Researcher: The target is a CSD domain-containing protein from Anaerolineae: MNTDQPGFADKMLQCKECGAQFIFTVTEQREMAEGDQPVSDPELCPNCRQKGPTTTVASGRQRGQVKWFSRQRGYGFIIVEDSREEIFVHRTDLEGVYSLEEGQEVEFEIETTPKGPEAVRVSLLGAGAQPETE

The starting minibinder is: PSADAYYAEMMRLIDETDAESGVSDEALRDTFHLYANRVARGEDGEVVLAGFRRRLEVLKANS

Co-folded model of the target and the binder:
């Protein structure tokens, strides 16, 4: 951490989108001050800022870990590895399996729906192999 | 409580609603999806849960 202090200091903030804590660095504060706008604390962490304010839709494959899944109901949530975002999954979007178990690693794509983002084309990591105990 | 606690309570309410009424699996799933996303995005879990309860009551009344 560089504590060079031309009037700024690193701040610990909390992302309003994902809830993760992050550091608002001296460098970022300095760059904001060089703009035409007042320096203010950002509301979103770097990951959410880079991905856009409301969308989790991304082209290509995403990786994540099953947070929980109800076999009875056929849906649950996945934690996206890179963003730490939690995303809904339903069994009709699974490939190669009928259900998921907490802790399984998965690959998937994200689609936006009127109810929010959803994981689709979900497969277990390991080239389609059945999950193994870790 | 953490987000996990809110998800767990929502699932309990889903199970209770299913047992008490004829609300379809699809309606229960869609309602969970919509409200759980709000918790996932960091909205106040108590506010979300209150709305979730009210939505389930509406669904039961219409089932």
């Amino acid at each position: 951490m560089n504590t060079d202090q031309p009037g700024f200091a690193d701040k610990m903030l909390q992302c309003k989108e994902c809830g993760a804590q992050f550091i608002f660095t001296v460098t970022e504060q300095r760059e904001m001050a060089e703009g035409d706008q007042p320096v203010s604390d950002p509301e979103l962490c770097p990951n959410c800022r880079q991905k856009g304010p409301t969308t989790t839709v991304a082209s290509g494959r995403q990786r994540g870990q099953v947070k929980w899944f109800s076999r009875q109901r056929g849906y649950g949530f996945i934690i996206v590895e890179d963003s730490r975002e939690e995303i809904f999954v339903h069994r009709t979007d699974l490939e190669g399996v009928y259900s998921l178990e907490e802790g399984q690693e998965v690959e998937f794509e994200i689609e936006t729906t009127p109810k929010g983002p959803e994981a689709v084309r979900v497969s277990l990591l390991g080239a389609g192999a059945q999950p193994e105990t870790e | 409580p953490s987000a996990d606690a809110y998800y767990a309570e929502m699932m309990r309410l889903i199970d209770e609603t299913d047992a008490e009424s004829g609300v379809s699996d699809e309606a229960l799933r869609d309602t969970f999806h919509l409200y759980a996303n709000r918790v996932a995005r960091g909205e106040d879990g108590e506010v979300v849960l209150a709305g979730f309860r009210r939505r389930l009551e509406v669904l039961k009344a219409n089932s």

Modeller: All structures and outcomes here are computed predictions, untested by experiment.

Researcher: Is R29Q/D30L likely to make the binder stickier?

Modeller: No, it is predicted to be less sticky. Gln29 adds a hydrogen bond to target His90, but Leu30 cannot keep Asp30's salt bridge with target Lys115. That loss may outweigh the gain, though neither mutation is isolated.

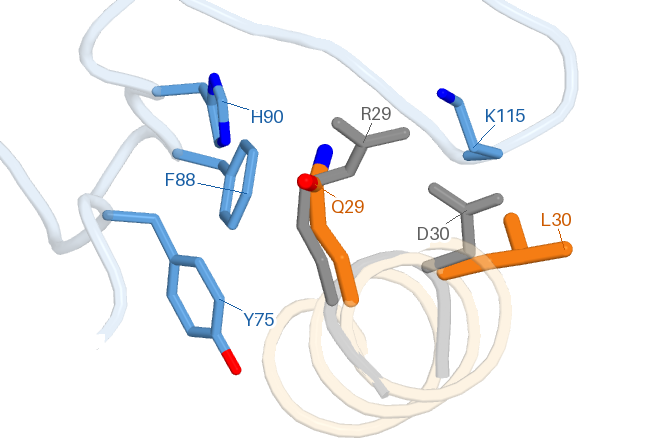
R29Q/D30L near target Tyr75, Phe88, His90 and Lys115, with old side chains gray, new ones orange and target residues blue. Each close-up shows one of several predicted models, with close polar atoms joined by dashes; the text follows the consensus of the predictions, so the two can differ.

Researcher: Would ordering D18H/L34Q give me a better binder?

Modeller: No, a worse one is predicted. His18 loses the salt bridge to target Arg73, which also parts from binder Ile14 and Asp25, and Gln34 only grazes target Lys115. Asp18 may help hold Arg73 in place for its other partners.

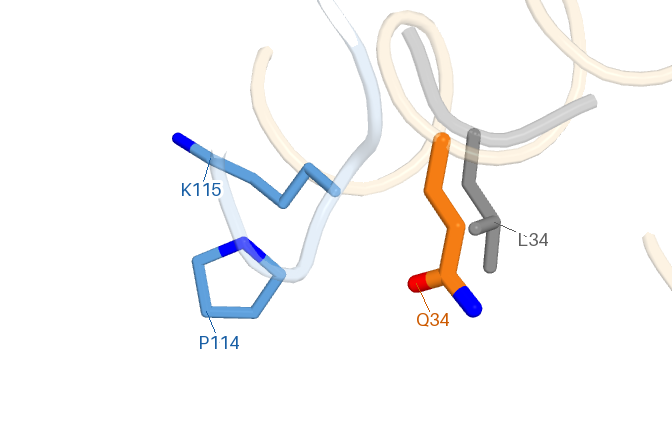
L34Q beside target Pro114 and Lys115.

Researcher: Does Y7R/D15R/D25L improve binding?

Modeller: No, predicted binding is far worse, with no reliable placement on the target. Tyr7 normally meets target Trp68 and Glu86, while Asp15 and Asp25 pair with target Arg73. Removing both acids and putting a positive charge nearby plausibly turns attraction into repulsion.

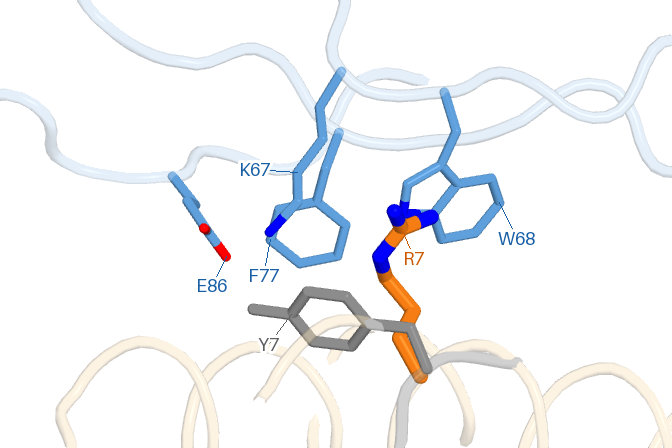
Y7R laid onto the earlier design's pose, near target Lys67, Trp68, Phe77 and Glu86.

Researcher: If we swap in D4T/I14V/R29W, does the binder hold on differently?

Modeller: Yes, its modelled hold weakens. Val14 still touches target Arg73 and Trp29 adds packing on target Phe88, but Thr4 reduces a salt bridge with target Lys67 to a hydrogen bond. Losing either that charge pair or binder Arg29 could be responsible.

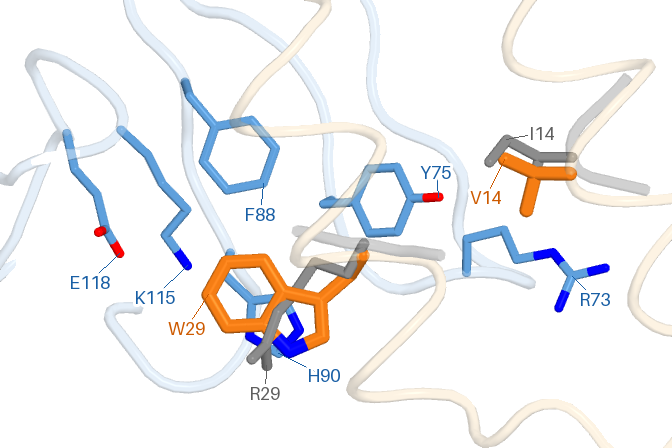
R29W and I14V near target Arg73, Tyr75, Phe88 and His90.

Researcher: Is A3K/D25E/A36G likely to be stickier?

Modeller: Yes, it is predicted to be stickier and becomes the running best. Lys3 brushes target Glu86, and Glu25 keeps the salt bridge to target Arg73. Gly36 largely leaves target Phe77, while binder Tyr7 and Ala40 now rest against it. Removing a methyl group may let them approach, but no single mutation can take the credit.

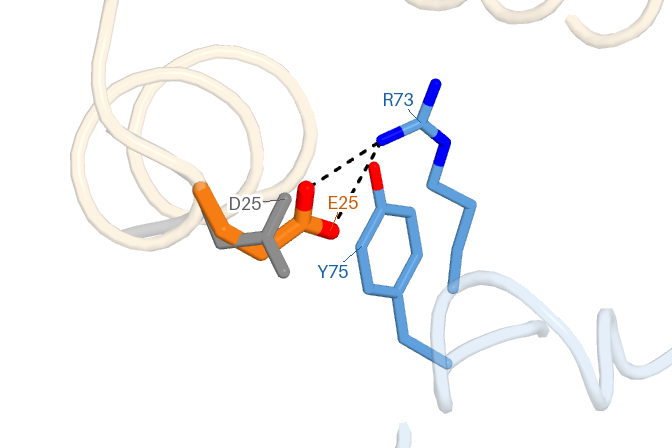
D25E beside target Arg73 and Tyr75.

Researcher: Would adding R29M give me a better binder?

Modeller: No, a worse one is expected. Methionine packs against target Tyr75 and His90 as arginine does, and binder Tyr7 gains contact with target Lys67. These contacts don't explain the drop.

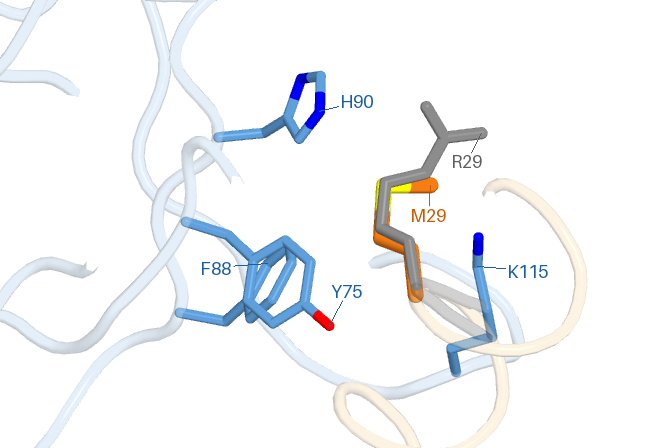
R29M near target Tyr75, Phe88 and His90.

Researcher: Does D15T/R29Y/N37T bind better?

Modeller: No, computed binding falls. Tyr29 gains a hydrogen bond to target Glu118, but Thr15 offers target Arg73 a hydrogen bond in place of a salt bridge. Thr37 also loses Asn37's bonds to the backbone of target Lys115 and Pro117. The losses appear to dominate.

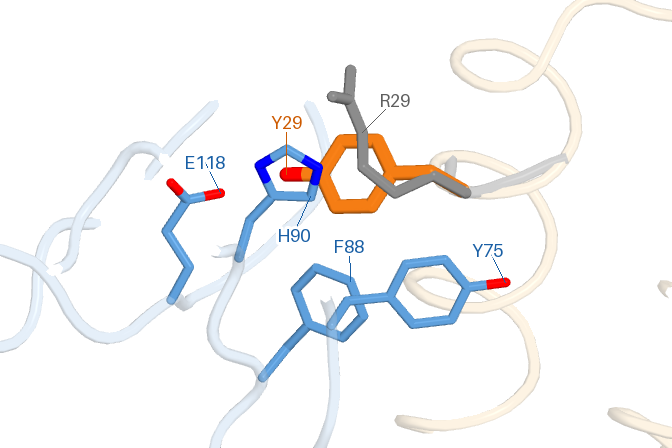
R29Y near target Tyr75, His90 and Glu118, with the old binder laid onto the new pose.

Researcher: Does swapping in D15E/R29I/A40S change the hold?

Modeller: Yes, it is predicted to loosen. Ile29 keeps the packing on target Tyr75 and His90, and Ser40 bonds to target Glu86's backbone. Glu15, though still acidic, loses the salt bridge with target Arg73, suggesting that length matters here as well as charge.

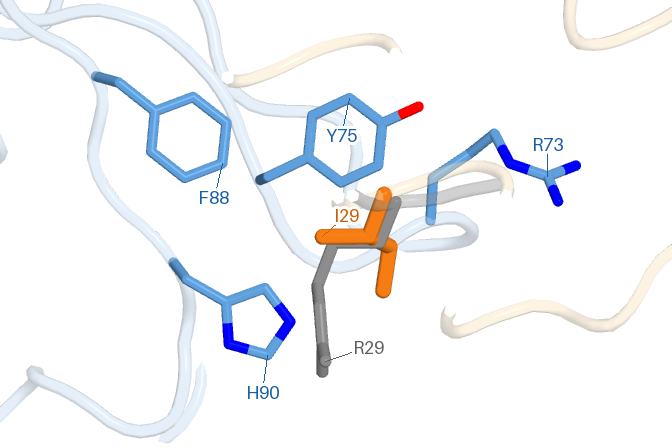
R29I near target Arg73, Tyr75, Phe88 and His90.

Researcher: Is R29L/F32M likely to make it stickier?

Modeller: No, the prediction is about the same, so the running best stays. Leu29 picks up target Phe88, while Met32 keeps target Trp68 and Tyr75 but gives up Phe77 and Phe88. The mutations could be neutral or could offset each other.

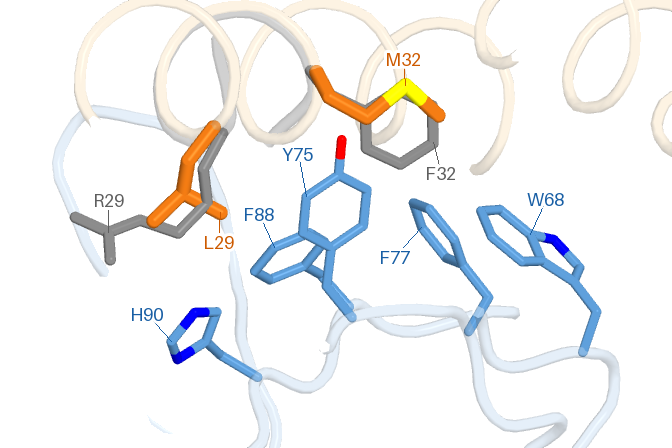
F32M and R29L near target Trp68, Tyr75, Phe77 and Phe88.

Researcher: Would ordering F32M alone give me a better binder?

Modeller: Yes, a better one is predicted, and it becomes the running best. Met32 touches less of the target's aromatic patch, but its flexible chain may fit against Trp68 and Tyr75 more comfortably than a rigid ring. Binder Tyr7 also reaches target Lys67, although that happens in losing trials too. By comparison, R29L seems to cancel this gain in the previous trial.

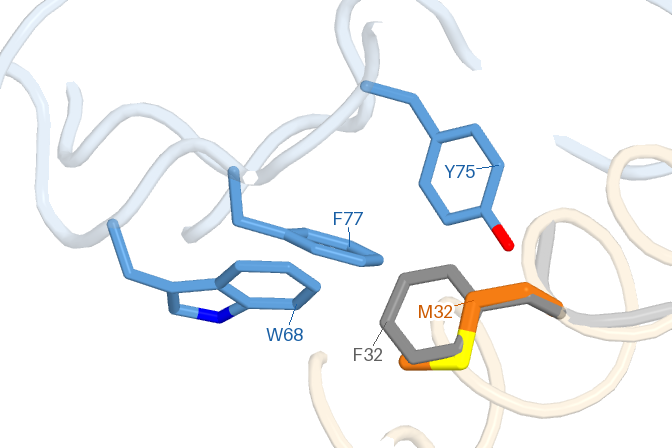
F32M near target Trp68, Tyr75 and Phe77, with the old binder laid onto the new pose.

Researcher: Does K3L/L34I/A40L improve binding?

Modeller: No, predicted binding drops sharply. Leu3 stays peripheral and Ile34 still meets target Lys115. Leu40 adds contact with target Phe77, while binder Asn37 loses its bond to target Pro117's backbone. Greasy bulk beside target Glu86 may unsettle this end of the second helix.

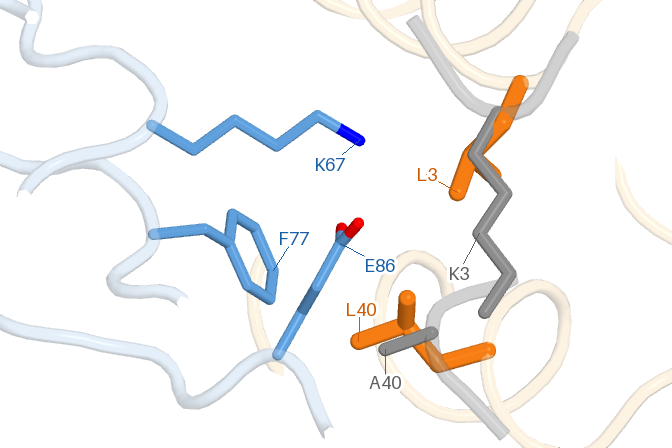
A40L and K3L near target Lys67, Phe77 and Glu86.

Researcher: With R29M/H33M/G36A, does it hold on differently?

Modeller: Yes, the modelled hold is far weaker. Met29 and Met33 keep the earlier packing, and Ala36 returns to target Phe77. However, methionine cannot make His33's hydrogen bond to target Pro117's backbone, and binder Asn37 loses its bond there too. This may compound the cost already seen for R29M.

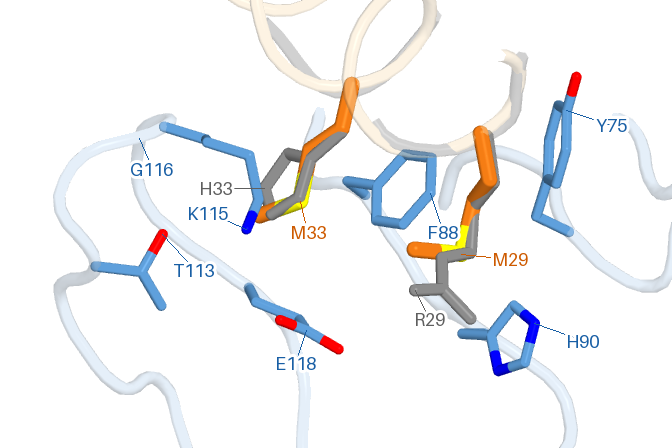
H33M and R29M near target Tyr75, Phe88, Lys115 and Glu118.

Researcher: Is I14L/R29Q/D30I likely to be stickier?

Modeller: No, it is predicted to be much less sticky. Leu14's backbone bonds to target Arg73 and Gln29 to target His90, but Ile30 forfeits the salt bridge with target Lys115, and binder Asn37 loses its bond to target Pro117. As in the first trial, new hydrogen bonding apparently fails to compensate for replacing Arg29 and Asp30.

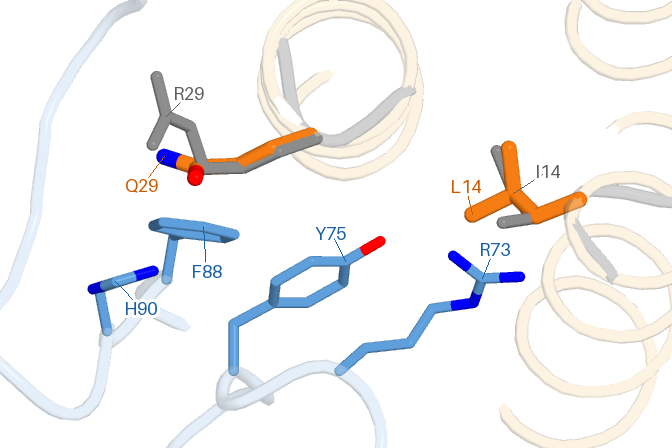
R29Q and I14L near target Arg73, Tyr75 and His90, with the old binder laid onto the new pose.

Researcher: Would I14L/D18N/A40K be a better binder to order?

Modeller: No, it is expected to be far worse, and its bound position is too uncertain to read contacts from. Asn18 removes a charge that pairs with target Arg73, and Lys40 puts a long chain where alanine sits against target Glu86. Either might disrupt docking.

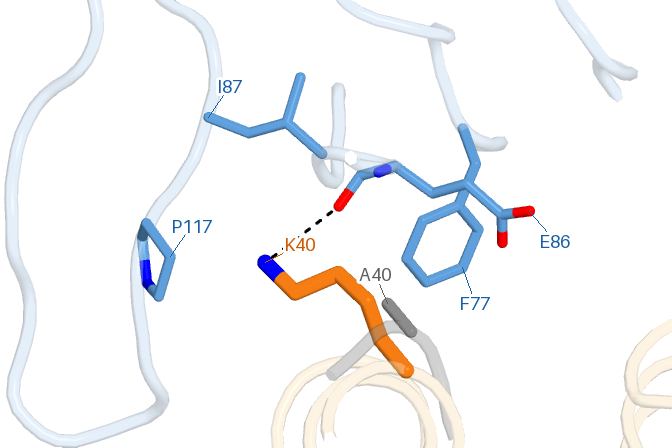
A40K near target Phe77, Glu86, Ile87 and Pro117.

Researcher: Does D18S/H33Y make it bind better?

Modeller: No, computed binding is worse. Tyr33 adds hydrogen bonds to target Thr113, Glu118 and the Gly116 backbone. Yet Ser18 trades the salt bridge with target Arg73 for a hydrogen bond, and binder Asn37 loses its bond to target Pro117. The extra contacts seemingly cannot cover those losses.

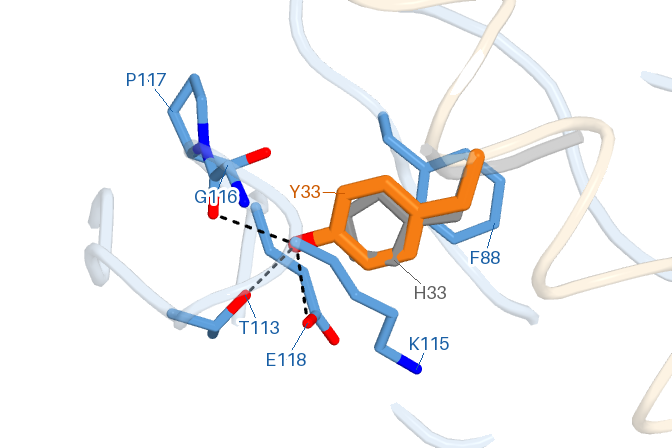
H33Y near target Phe88, Thr113, Gly116, Pro117 and Glu118.

Researcher: If we swap in R29M now that Met32 is present, does the hold change?

Modeller: Yes, it again weakens in the prediction, despite retained packing on target Tyr75 and His90. Arginine's charge or reach may matter in a way the contacts don't show.

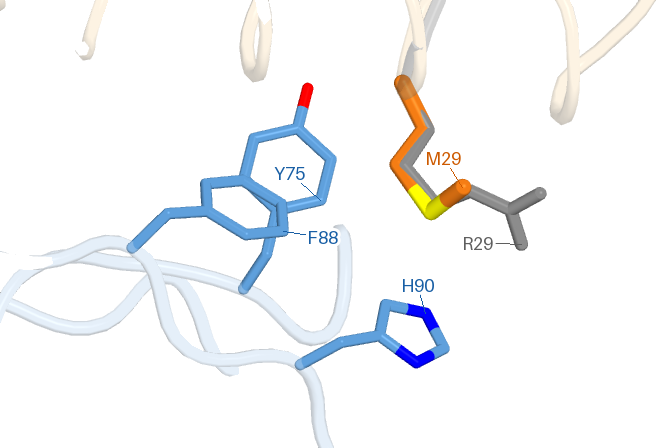
R29M near target Tyr75, Phe88 and His90, with the old binder laid onto the new pose.

Researcher: Is L34Y/N37L likely to make it stickier?

Modeller: Yes, it is predicted to be stickier and becomes the running best. Tyr34 keeps the contact with target Lys115. Leu37 gives up hydrogen bonds to the target backbone and nestles against target Phe77, Gly116 and Pro117. Burying nonpolar surface may repay those bonds, though Tyr34 could also contribute.

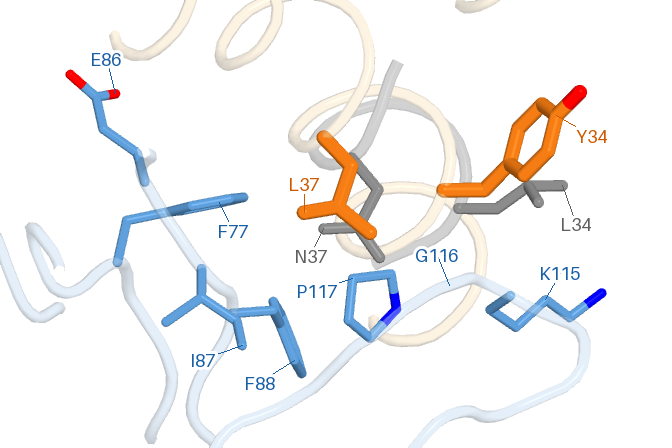
N37L and L34Y near target Phe77, Lys115, Gly116 and Pro117.

Researcher: Which design is best overall?

Modeller: The one carrying A3K/D25E/F32M/L34Y/A36G/N37L, which has a confidently modelled interface and is predicted to be far better than the start: PSKDAYYAEMMRLIDETDAESGVSEEALRDTMHYYGLRVARGEDGEVVLAGFRRRLEVLKANS

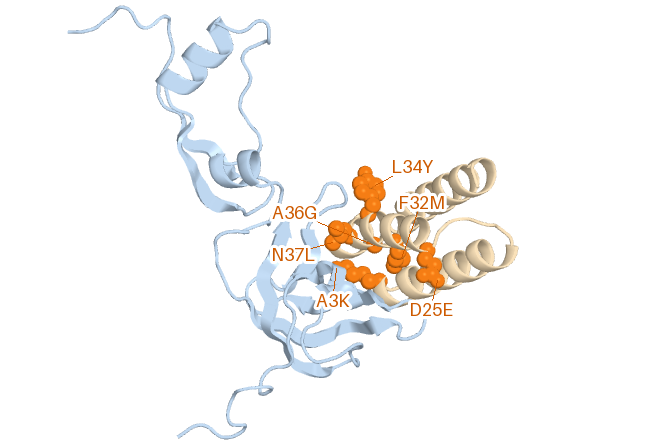
The final complex, with the target pale blue, the binder pale orange and side chains that differ from the start as orange spheres.

Researcher: What does this target want from a binder?

Modeller: On the binder's first helix, the predictions favor short acids, Asp15 and Asp18, around the target's loop residue Arg73, with binder Ile14 alongside. Every variant replacing either acid fares worse, though always with other mutations present. Asp4 pairs with target Lys67, while Tyr7 and Met11 cover the target's aromatic Trp68, Tyr75 and Phe77.

On the second helix, they favor Arg29 against target Tyr75 and His90, flexible Met32 against target Trp68 and Tyr75, and His33 hydrogen bonding to the target backbone at Gly116 and Pro117. Tyr34 and Leu37 are favored as a pair, packing along target Lys115 to Pro117. Small residues appear to suit binder positions 36 and 40.

The predictions argue most directly against replacing Arg29, since methionine loses on its own and no substitute appears in an improved design. Combined mutations also caution against nonpolar residues at position 30, bulk at position 40 and stripping the acids from around target Arg73.